Mutating an antibody Fv against an Actinoplanes DUF695 domain-containing protein

Target sequence: MTEQAVQIGLDLDGEGLPTSEQVAAVRRLERSIEAAIAADDTGELDGDEFGGGQVTLYLYGPDADRLLASVEQLVKDFPAADRWAELRYGDLDDPSALERRIQL

Starting Fv: VH: EVQLLESGPGLVKPSQTLSLTCTVSGGSFKRKRGVVSWIRQHPGKGLEWIGYIYKSGSTYYNPSLKSRVAMSVDTSKNQFSLTLSSVTAADTAVYYCARIMAFFRRLDIWGQGTLVTVSS VL: DIQMTQSPSSLSASVGDRVTIACRASQSISSYLNWYQQKPGKAPKLLIYATSILQSGVPSRFSGSGSGTDFTLTISSVRPEDFATYFCQQAYSYPLTFGQGTKVDIK

Computed backbone of the complex, before any changes:
């Protein structure tokens, strides 16, 4: 089964390391995302990464569009300076896989 | 923050096997879908992509090196290894490990590199 | 393999100049082009991916454009820290390949 990916980017409008409040807020978002993914059976959350005033959330599933749709409103509602999603419709070694960037 | 650091011997004799290790630190590489790529830069020349390895152990190698290259991972140590067999002077280069991201196969975080000289 | 050819091989610029670097692919790579900066003794650093998307932390004076076979990196007003070698990299097919580099020197 071909795995697809959704990477959620959030600009926290910080300068470097996140505050403990920002981390806690992102952790709450991640719990909501995991619940939404489970309810819709759209994939899994495979971690996060903080750096450069941003956080990236790494999501994977069989259908990147359905995966994004299951979490999109949660991301849009999260207070951030900027939000985006990067989608890949195939494995890393598939040269024909489509890729999209979506402003949220 | 994710950081990568290459290590290995700086000098290798012809016909031997070059062995390098990339140690990854930082929380984000705990992801089970982490991927590390190896790239080398020949003296006075450009960059040559060697291949990548998933944290799962799945690999893809540059066809030009496929018969001589092997990669492996030790997930307990977050260490990714590269071997290149039957080396010659043409394999003298600075070797980098880097994180490769699926979206547009970009190499967004690089180690500092380690020079390997193949000399008698 | 897809060959990537950069031009010029080197150039000299004064602080404040607009600098343009070209990269040509031997076949269409759609928008699958990334740009890297490398300073002496340092690893390459990602600047731009997918032709025109700036990596986090990269100043807005850097921009990228193009499609198909012809791509351009532009520095709108070069600063002292921008004197480096720049590489393009196609991400369309394996093996991933890089241009030979363009050295930007201070005039």
């Amino acid at each position: 089964m071909t795995e697809q990916a959704v990477q959620i980017g959030l600009d926290l409008d910080g300068e470097g390391l996140p505050t403990s409040e920002q981390v806690a807020a992102v952790r709450r978002l991640e719990r909501s995302i995991e619940a939404a993914i489970a309810a819709d059976d759209t994939g899994e959350l495979d971690g996060d990464e903080f750096g450069g005033g941003q956080v990236t959330l790494y999501l994977y599933g069989p259908d990147a569009d359905r995966l994004l749709a299951s979490v999109e409103q949660l991301v849009k509602d999260f207070p951030a300076a900027d939000r985006w999603a990067e989608l890949r419709y195939g494995d890393l070694d598939d040269p024909s896989a489509l890729e999209r960037r979506i402003q949220l | 923050e994710v950081q990568l650091l290459e290590s290995g011997p700086g000098l290798v004799k012809p016909s031997q096997t070059l062995s390098l290790t990339c140690t990854v630190s930082g929380g984000s590489f705990k992801r089970k879908r982490g991927v590390v790529s190896w790239i080398r830069q020949h003296p006075g020349k450009g960059l040559e992509w060697i291949g990548y390895i998933y944290k799962s152990g799945s690999t893809y190698y540059n066809p030009s090196l496929k018969s001589r290259v092997a990669m492996s991972v030790d997930t307990s140590k977050n260490q990714f290894s590269l071997t290149l067999s039957s080396v010659t002077a043409a394999d003298t280069a600075v070797y980098y490990c880097a994180r490769i991201m699926a979206f547009f196969r970009r190499l967004d975080i690089w180690g500092q590199g380690t020079l390997v000289t193949v000399s008698s | 393999d897809i060959q990537m050819t950069q031009s010029p091989s080197s150039l000299s610029a004064s602080v404040g100049d607009r600098v343009t670097i070209a990269c040509r692919a031997s076949q269409s790579i759609s928008s699958y082009l990334n740009w890297y900066q490398q300073k002496p003794g340092k690893a390459p650093k990602l600047l731009i991916y997918a032709t025109s998307i700036l990596q986090s932390g990269v100043p807005s004076r850097f921009s990228g454009s193009g499609s198909g076979t012809d791509f351009t990196l532009t520095i709108s007003s070069v600063r002292p820290e921008d004197f480096a070698t720049y590489f393009c990299q196609q991400a369309y097919s394996y093996p991933l390949t890089f241009g030979q580099g363009t050295k930007v020197d201070i005039k």

The site is a run of strands rich in acidic residues, with an adjoining loop bearing Leu92 and Asp93. All structures and binding outcomes here come from prediction, and none has been tested experimentally. Antibody residues carry H: or L: for the heavy or light chain, numbered sequentially along each; target residues have no prefix.

At the start, H:Lys32 and H:Arg33 of CDR-H1 face an acidic patch of Glu3, Glu44 and Asp46. CDR-H3 lies across the strands around Tyr58, Glu86 and Glu99, and several loops surround Leu92.

Trial 1 makes H:R99N in CDR-H3, which is predicted to strengthen binding. The arginine forms a salt bridge with Glu49, whereas the asparagine has no persistent target contact. Elsewhere L:Ser56 reaches Gly52 and Gln54, while contacts with Leu87 and Ala97 disappear. The bridge is evidently dispensable, though the contacts do not clearly explain the gain. This becomes the current lead.

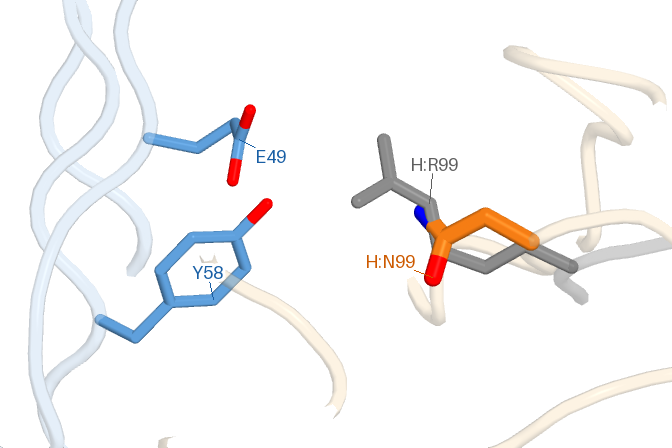
H:R99N near target Glu49 and Tyr58, with the old side chain gray, the new one orange and target residues blue. Each close-up shows one of several predicted models, with close polar atoms joined by dashes; the text goes by what most predictions agree on, which may be fewer bonds.

Trial 2, H:F103V in CDR-H3, leaves predicted binding about level. Phenylalanine rests against Glu86, Glu99, Arg100 and Arg101; the smaller valine trades the two arginines for Gln7 and Leu87. A ring appears unnecessary here. The current lead stays.

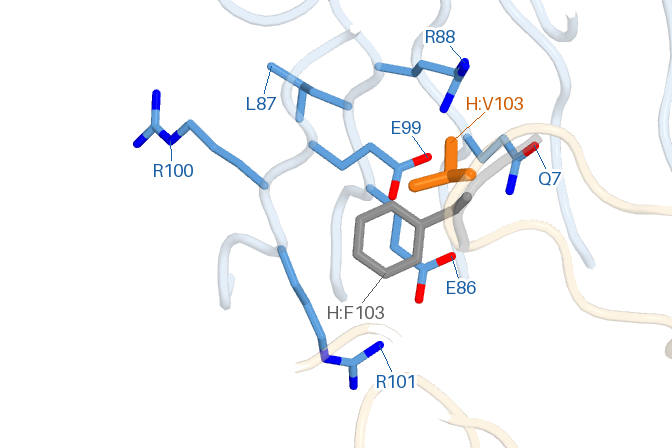
H:F103V among target Gln7, Glu86, Leu87 and Glu99 to Arg101.

Trial 3 combines H:R31T and H:R33W in CDR-H1 with H:Y52P in CDR-H2, and comes out far behind in the prediction. Threonine keeps Asp46 and Tyr58 but loses Gly47. Tryptophan gives up three salt bridges to the acidic patch and lies against Ala5, Tyr60 and Leu92, while proline loses the tyrosine's contact with Leu92. The Fv shifts on the target. No single mutation can be blamed, and all are dropped.

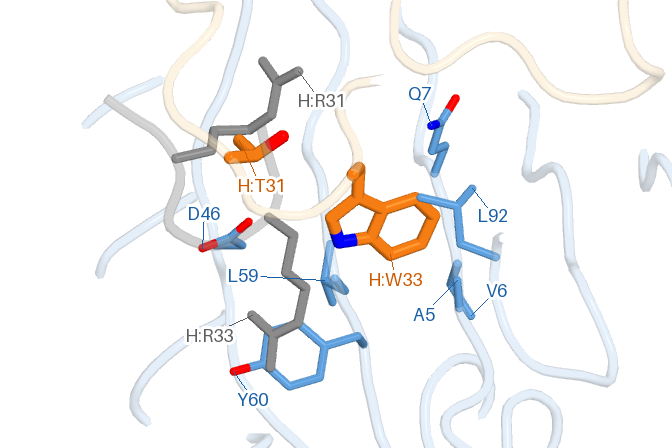
H:R33W and H:R31T with target Ala5, Asp46, Tyr60 and Leu92.

Trial 4 brings H:R33F, H:Y52L and, in CDR-H3, H:R105S, and is computed to be strongly unfavorable. The original residues provide the acidic-patch salt bridges, packing against Leu92, and hydrogen bonds to the backbone of Leu92 and Asp94, respectively. The variant cannot be placed reliably, so its contacts are unknown. Disturbing three contact points together may be too much, and the set is discarded.

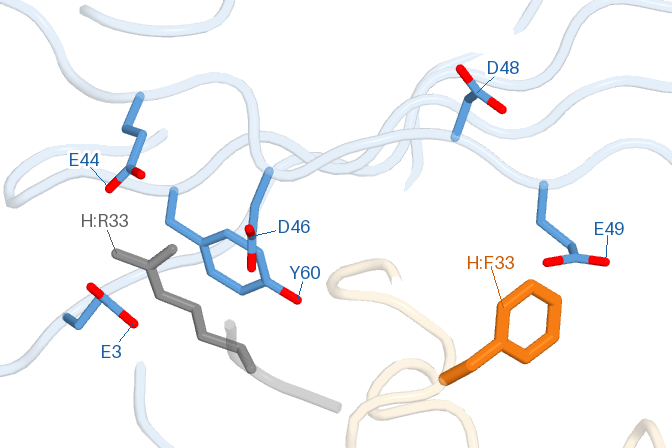
H:R33F laid onto the earlier design's pose, near target Glu3, Glu44, Asp46 and Tyr60.

Trial 5, with H:Y52E, H:F103S, L:S56V and L:Y94I, is inferior by the score. Serine replaces ring packing with hydrogen bonds to Gln7, Glu86 and Glu99, and valine exchanges a hydrogen bond to Gly52 for packing that extends to Asp11 and Trp84. Neither the glutamate nor the isoleucine holds on to the target, where both tyrosines touch Leu92. A looser grip on that loop is a plausible cause. The current lead is unchanged.

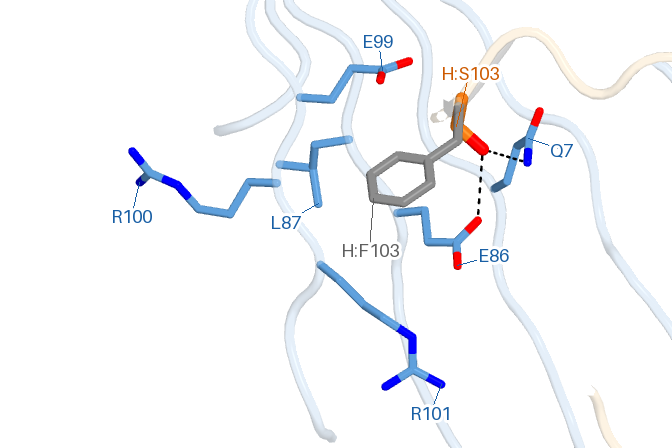
H:F103S with target Gln7, Glu86 and Glu99.

Trial 6 introduces H:Y60N in CDR-H2 with H:A102Y and H:F103Y in CDR-H3, and comes out ahead in the prediction. Alanine only grazes the target, but H:Tyr102 packs against Ala5, Tyr60, Arg88, Asp91 and Leu92. H:Tyr103 keeps the phenylalanine's partners, H:Asn60 just brushes Asp93, and H:Tyr52 gains hydrogen bonds to Asp93. Filling the space at H:102 seems the likeliest benefit, although it is not tested alone. All three are carried forward.

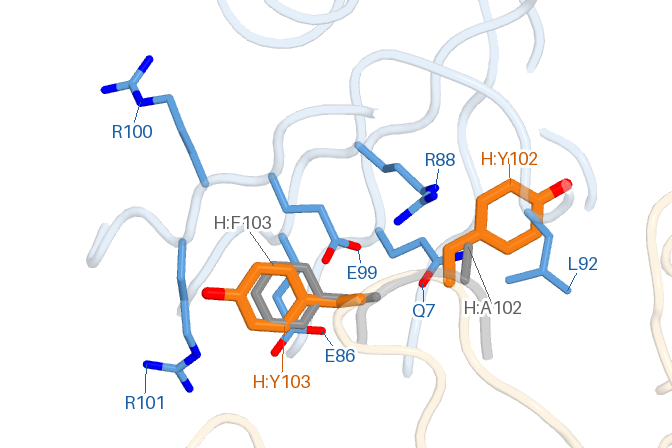
H:F103Y and H:A102Y with target Glu86, Arg88, Leu92 and Glu99.

Trial 7 makes H:S28A, H:Y103V, L:Y94F and L:L96F, together computed to be favorable. Valine leaves Glu99 to Arg101, packs against Ala5, Gln7, Glu86, Leu87 and Arg88, and makes a backbone hydrogen bond to Gln7. Its neighbor H:Tyr102 gains hydrogen bonds to Gln7, Gly90 and Leu92. Alanine gives up hydrogen bonds to Asp48, L:Phe94 swaps a hydrogen bond to Leu92 for packing, and L:96 remains out of contact. CDR-H3 may now sit more snugly, but valine alone is neutral in trial 2, so any benefit from it would depend on context. This is the new current lead.

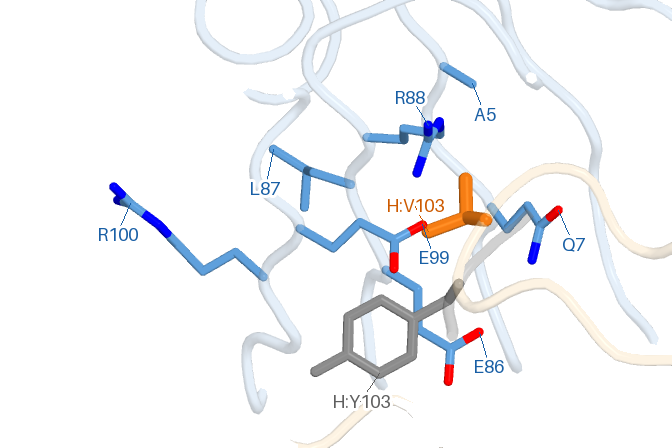
H:Y103V with target Ala5, Gln7 and Glu86 to Arg88.

In trial 8, the framework mutation L:Y49R is predicted to weaken binding sharply. Tyrosine packs against Glu86 and hydrogen-bonds to both Glu86 and Arg101; with arginine, no dependable pose emerges. A neutral ring with a hydroxyl probably suits this pair of opposite charges, whereas arginine could repel Arg101. The tyrosine stays.

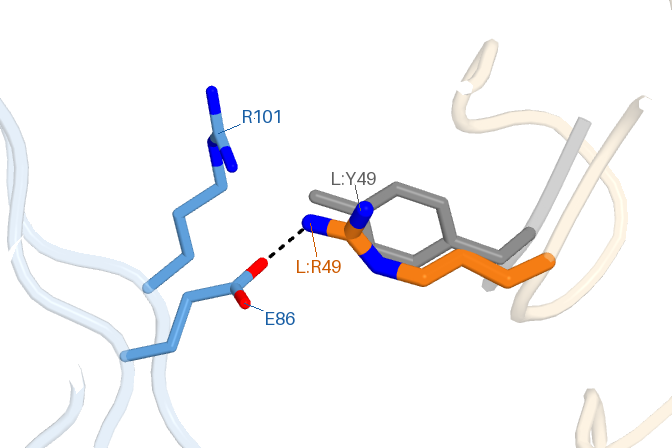
L:Y49R beside target Glu86 and Arg101.

Trial 9, L:Y32D in CDR-L1, is about even by the score. Tyrosine only skims Ala97 and Glu99, and aspartate brings a like charge near Glu99 at no evident cost, suggesting a tolerant position. It is not adopted.

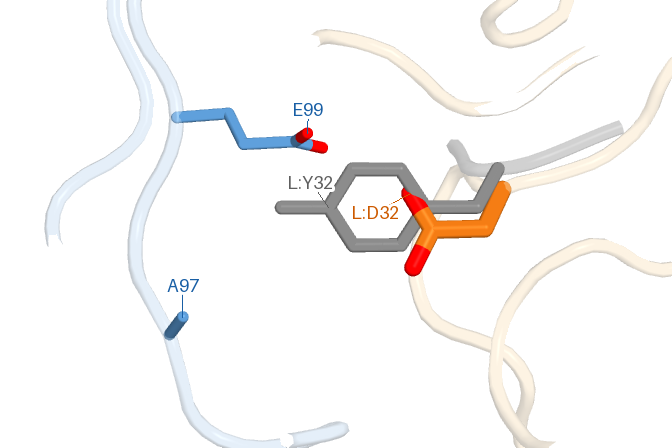
L:Y32D near target Ala97 and Glu99.

Trial 10 tries L:Y32R, again with little predicted change. Arginine adds a salt bridge to Glu99 and hydrogen bonds to the backbone of Pro95 and Ala97, but also approaches the positive Arg88. These effects may cancel, or the position may simply matter little. The current lead holds.

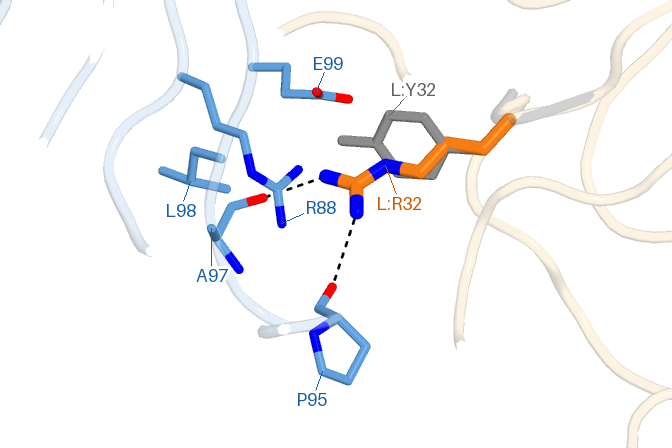
L:Y32R with target Arg88, Pro95, Ala97 and Glu99.

Trial 11 joins H:K32H, H:R105Q and L:S56L, and is far inferior by the score. Histidine bonds to Asp46 but lacks the lysine's salt bridge with Glu44. Glutamine keeps the hydrogen bond to Leu92 and removes a like charge near Arg88, yet loses packing against both. Leucine retains the serine's contacts, while L:Phe94 slips off Leu92 and Asp93. Either heavy-chain mutation could explain the drop, and none of the three is kept.

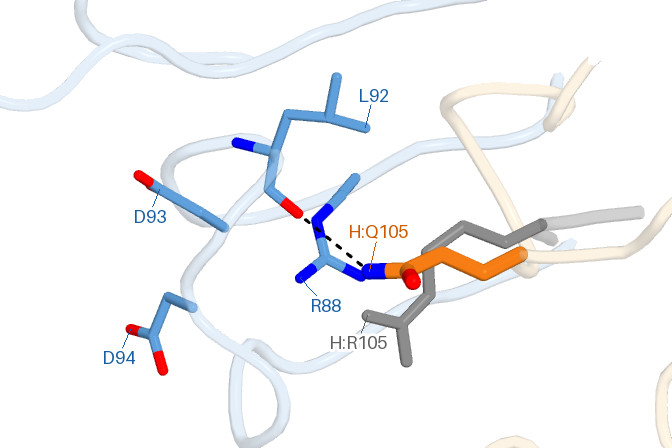
H:R105Q with target Arg88 and Leu92 to Asp94.

Trial 12 makes H:G34L, H:V35I and L:Y32K, which are predicted to strengthen binding. H:34 has no lasting target contact before or after, and isoleucine meets Leu92 as valine does. Lysine, near Arg88, hydrogen-bonds to the backbone of Pro95 and Ala97, and H:Tyr102 gains a bond to the Glu3 backbone. Since arginine makes the lysine's bonds without benefit, the gain may come from a better-shaped CDR-H1, though this is not isolated. All three join the current lead.

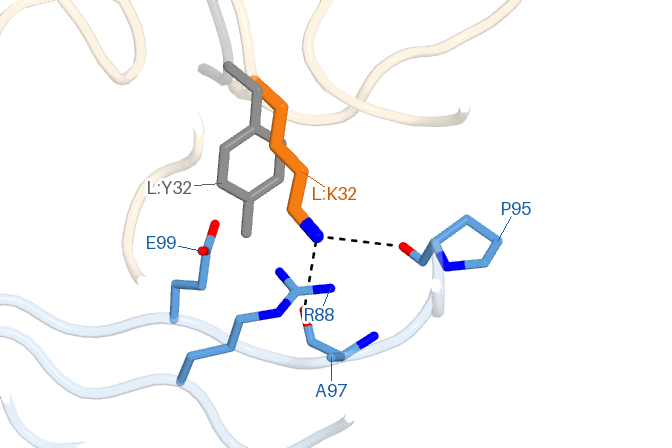
L:Y32K with target Arg88, Pro95, Ala97 and Glu99.

Trial 13, with H:G27Y, H:K32Y and H:Y52K, is computed to be unfavorable. H:Tyr27 reaches Phe50, where glycine only brushes Glu49, and H:Lys52 keeps Leu92 while pairing with Asp93. However, H:Tyr32 forfeits the Glu44 salt bridge, and H:Glu1 and H:Val2 lose their backbone hydrogen bonds to Glu49 and Phe50. These losses apparently outweigh the additions, and the set is dropped.

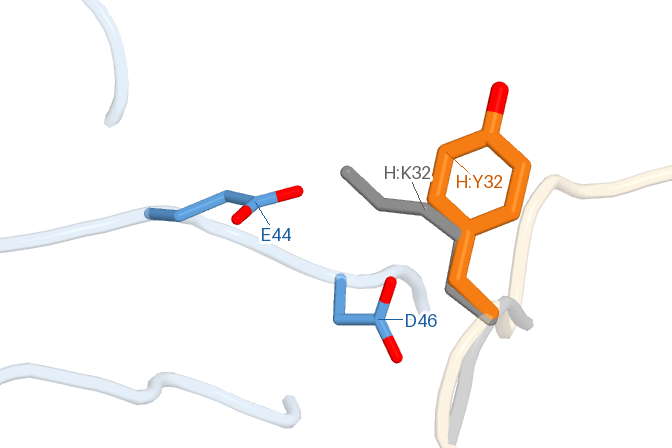
H:K32Y beside target Glu44 and Asp46.

Trial 14, H:R33N alone, makes no appreciable difference to predicted binding. Asparagine loses all three salt bridges but keeps the backbone hydrogen bond to Asp46 and the contact with Tyr60. Lost charge alone therefore seems unlikely to explain trials 3 and 4; aromatic bulk or the accompanying mutations may. The arginine remains.

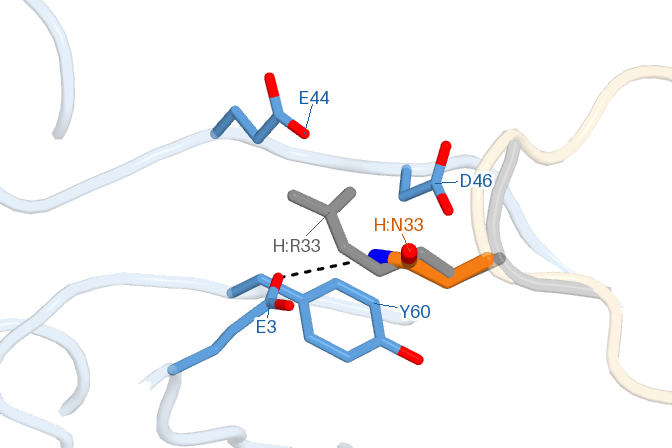
H:R33N with target Glu3, Glu44, Asp46 and Tyr60.

Trial 15 combines H:G27W, H:Y52Q and H:M101V, and falls behind in the prediction. Tryptophan finds no stable partner, glutamine only grazes Leu92, and valine loses the methionine's packing against Tyr58. As in trial 13, a large ring at H:27 coincides with loss of the N-terminal hydrogen bonds, perhaps through crowding. The mutations are set aside.

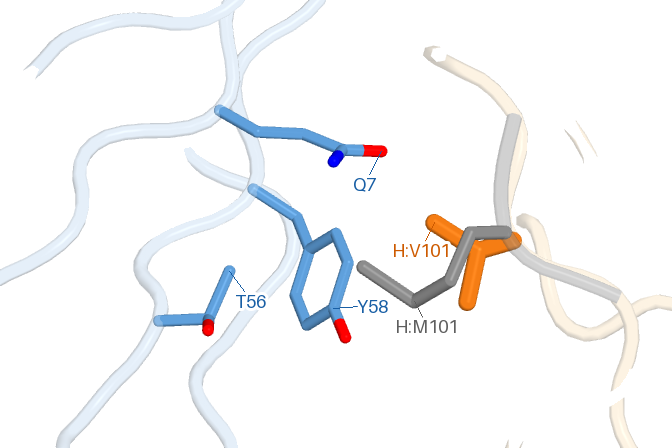
H:M101V near target Gln7, Thr56 and Tyr58.

The best design is that of trial 12, with a confidently modelled interface and predicted binding far better than at the start. It carries H:S28A, H:G34L, H:V35I, H:Y60N, H:R99N, H:A102Y, H:F103V, L:Y32K, L:Y94F and L:L96F.

Final Fv: VH: EVQLLESGPGLVKPSQTLSLTCTVSGGAFKRKRLIVSWIRQHPGKGLEWIGYIYKSGSTNYNPSLKSRVAMSVDTSKNQFSLTLSSVTAADTAVYYCANIMYVFRRLDIWGQGTLVTVSS VL: DIQMTQSPSSLSASVGDRVTIACRASQSISSKLNWYQQKPGKAPKLLIYATSILQSGVPSRFSGSGSGTDFTLTISSVRPEDFATYFCQQAYSFPFTFGQGTKVDIK

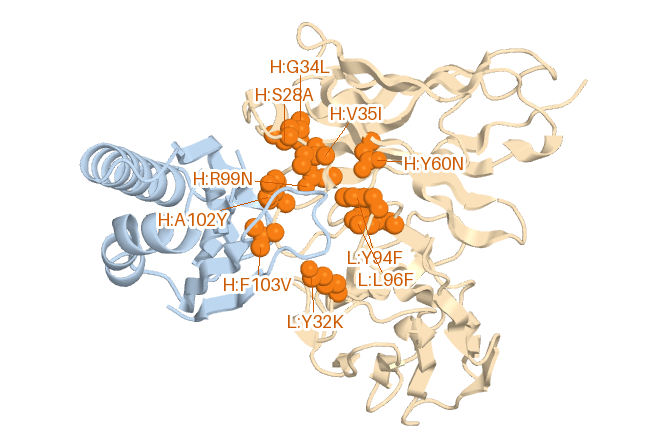
The final complex, with the target pale blue, the Fv pale orange and side chains that differ from the start as orange spheres.

The predictions favor a CDR-H3 fitted closely to the strands: tyrosine at H:102 between Tyr60 and Leu92, compact valine beside it, methionine at H:101 against Tyr58, and H:Phe104 and H:Arg106 engaging Glu86. They favor nonpolar and aromatic packing around Leu92 from H:Ile35, H:Tyr52, H:Tyr54 and L:Phe94, and tyrosine at L:49 between Glu86 and Arg101.

Charge appears to help selectively. Asparagine is preferred to arginine at H:99 and matches it at H:33, and either charge is tolerated at L:32. Every trial replacing H:Lys32, H:Tyr52 or H:Arg105 does worse, though always alongside other mutations. With that same caveat, the predictions discourage large rings at H:27 and H:33. The clearest single change to avoid is arginine at L:49.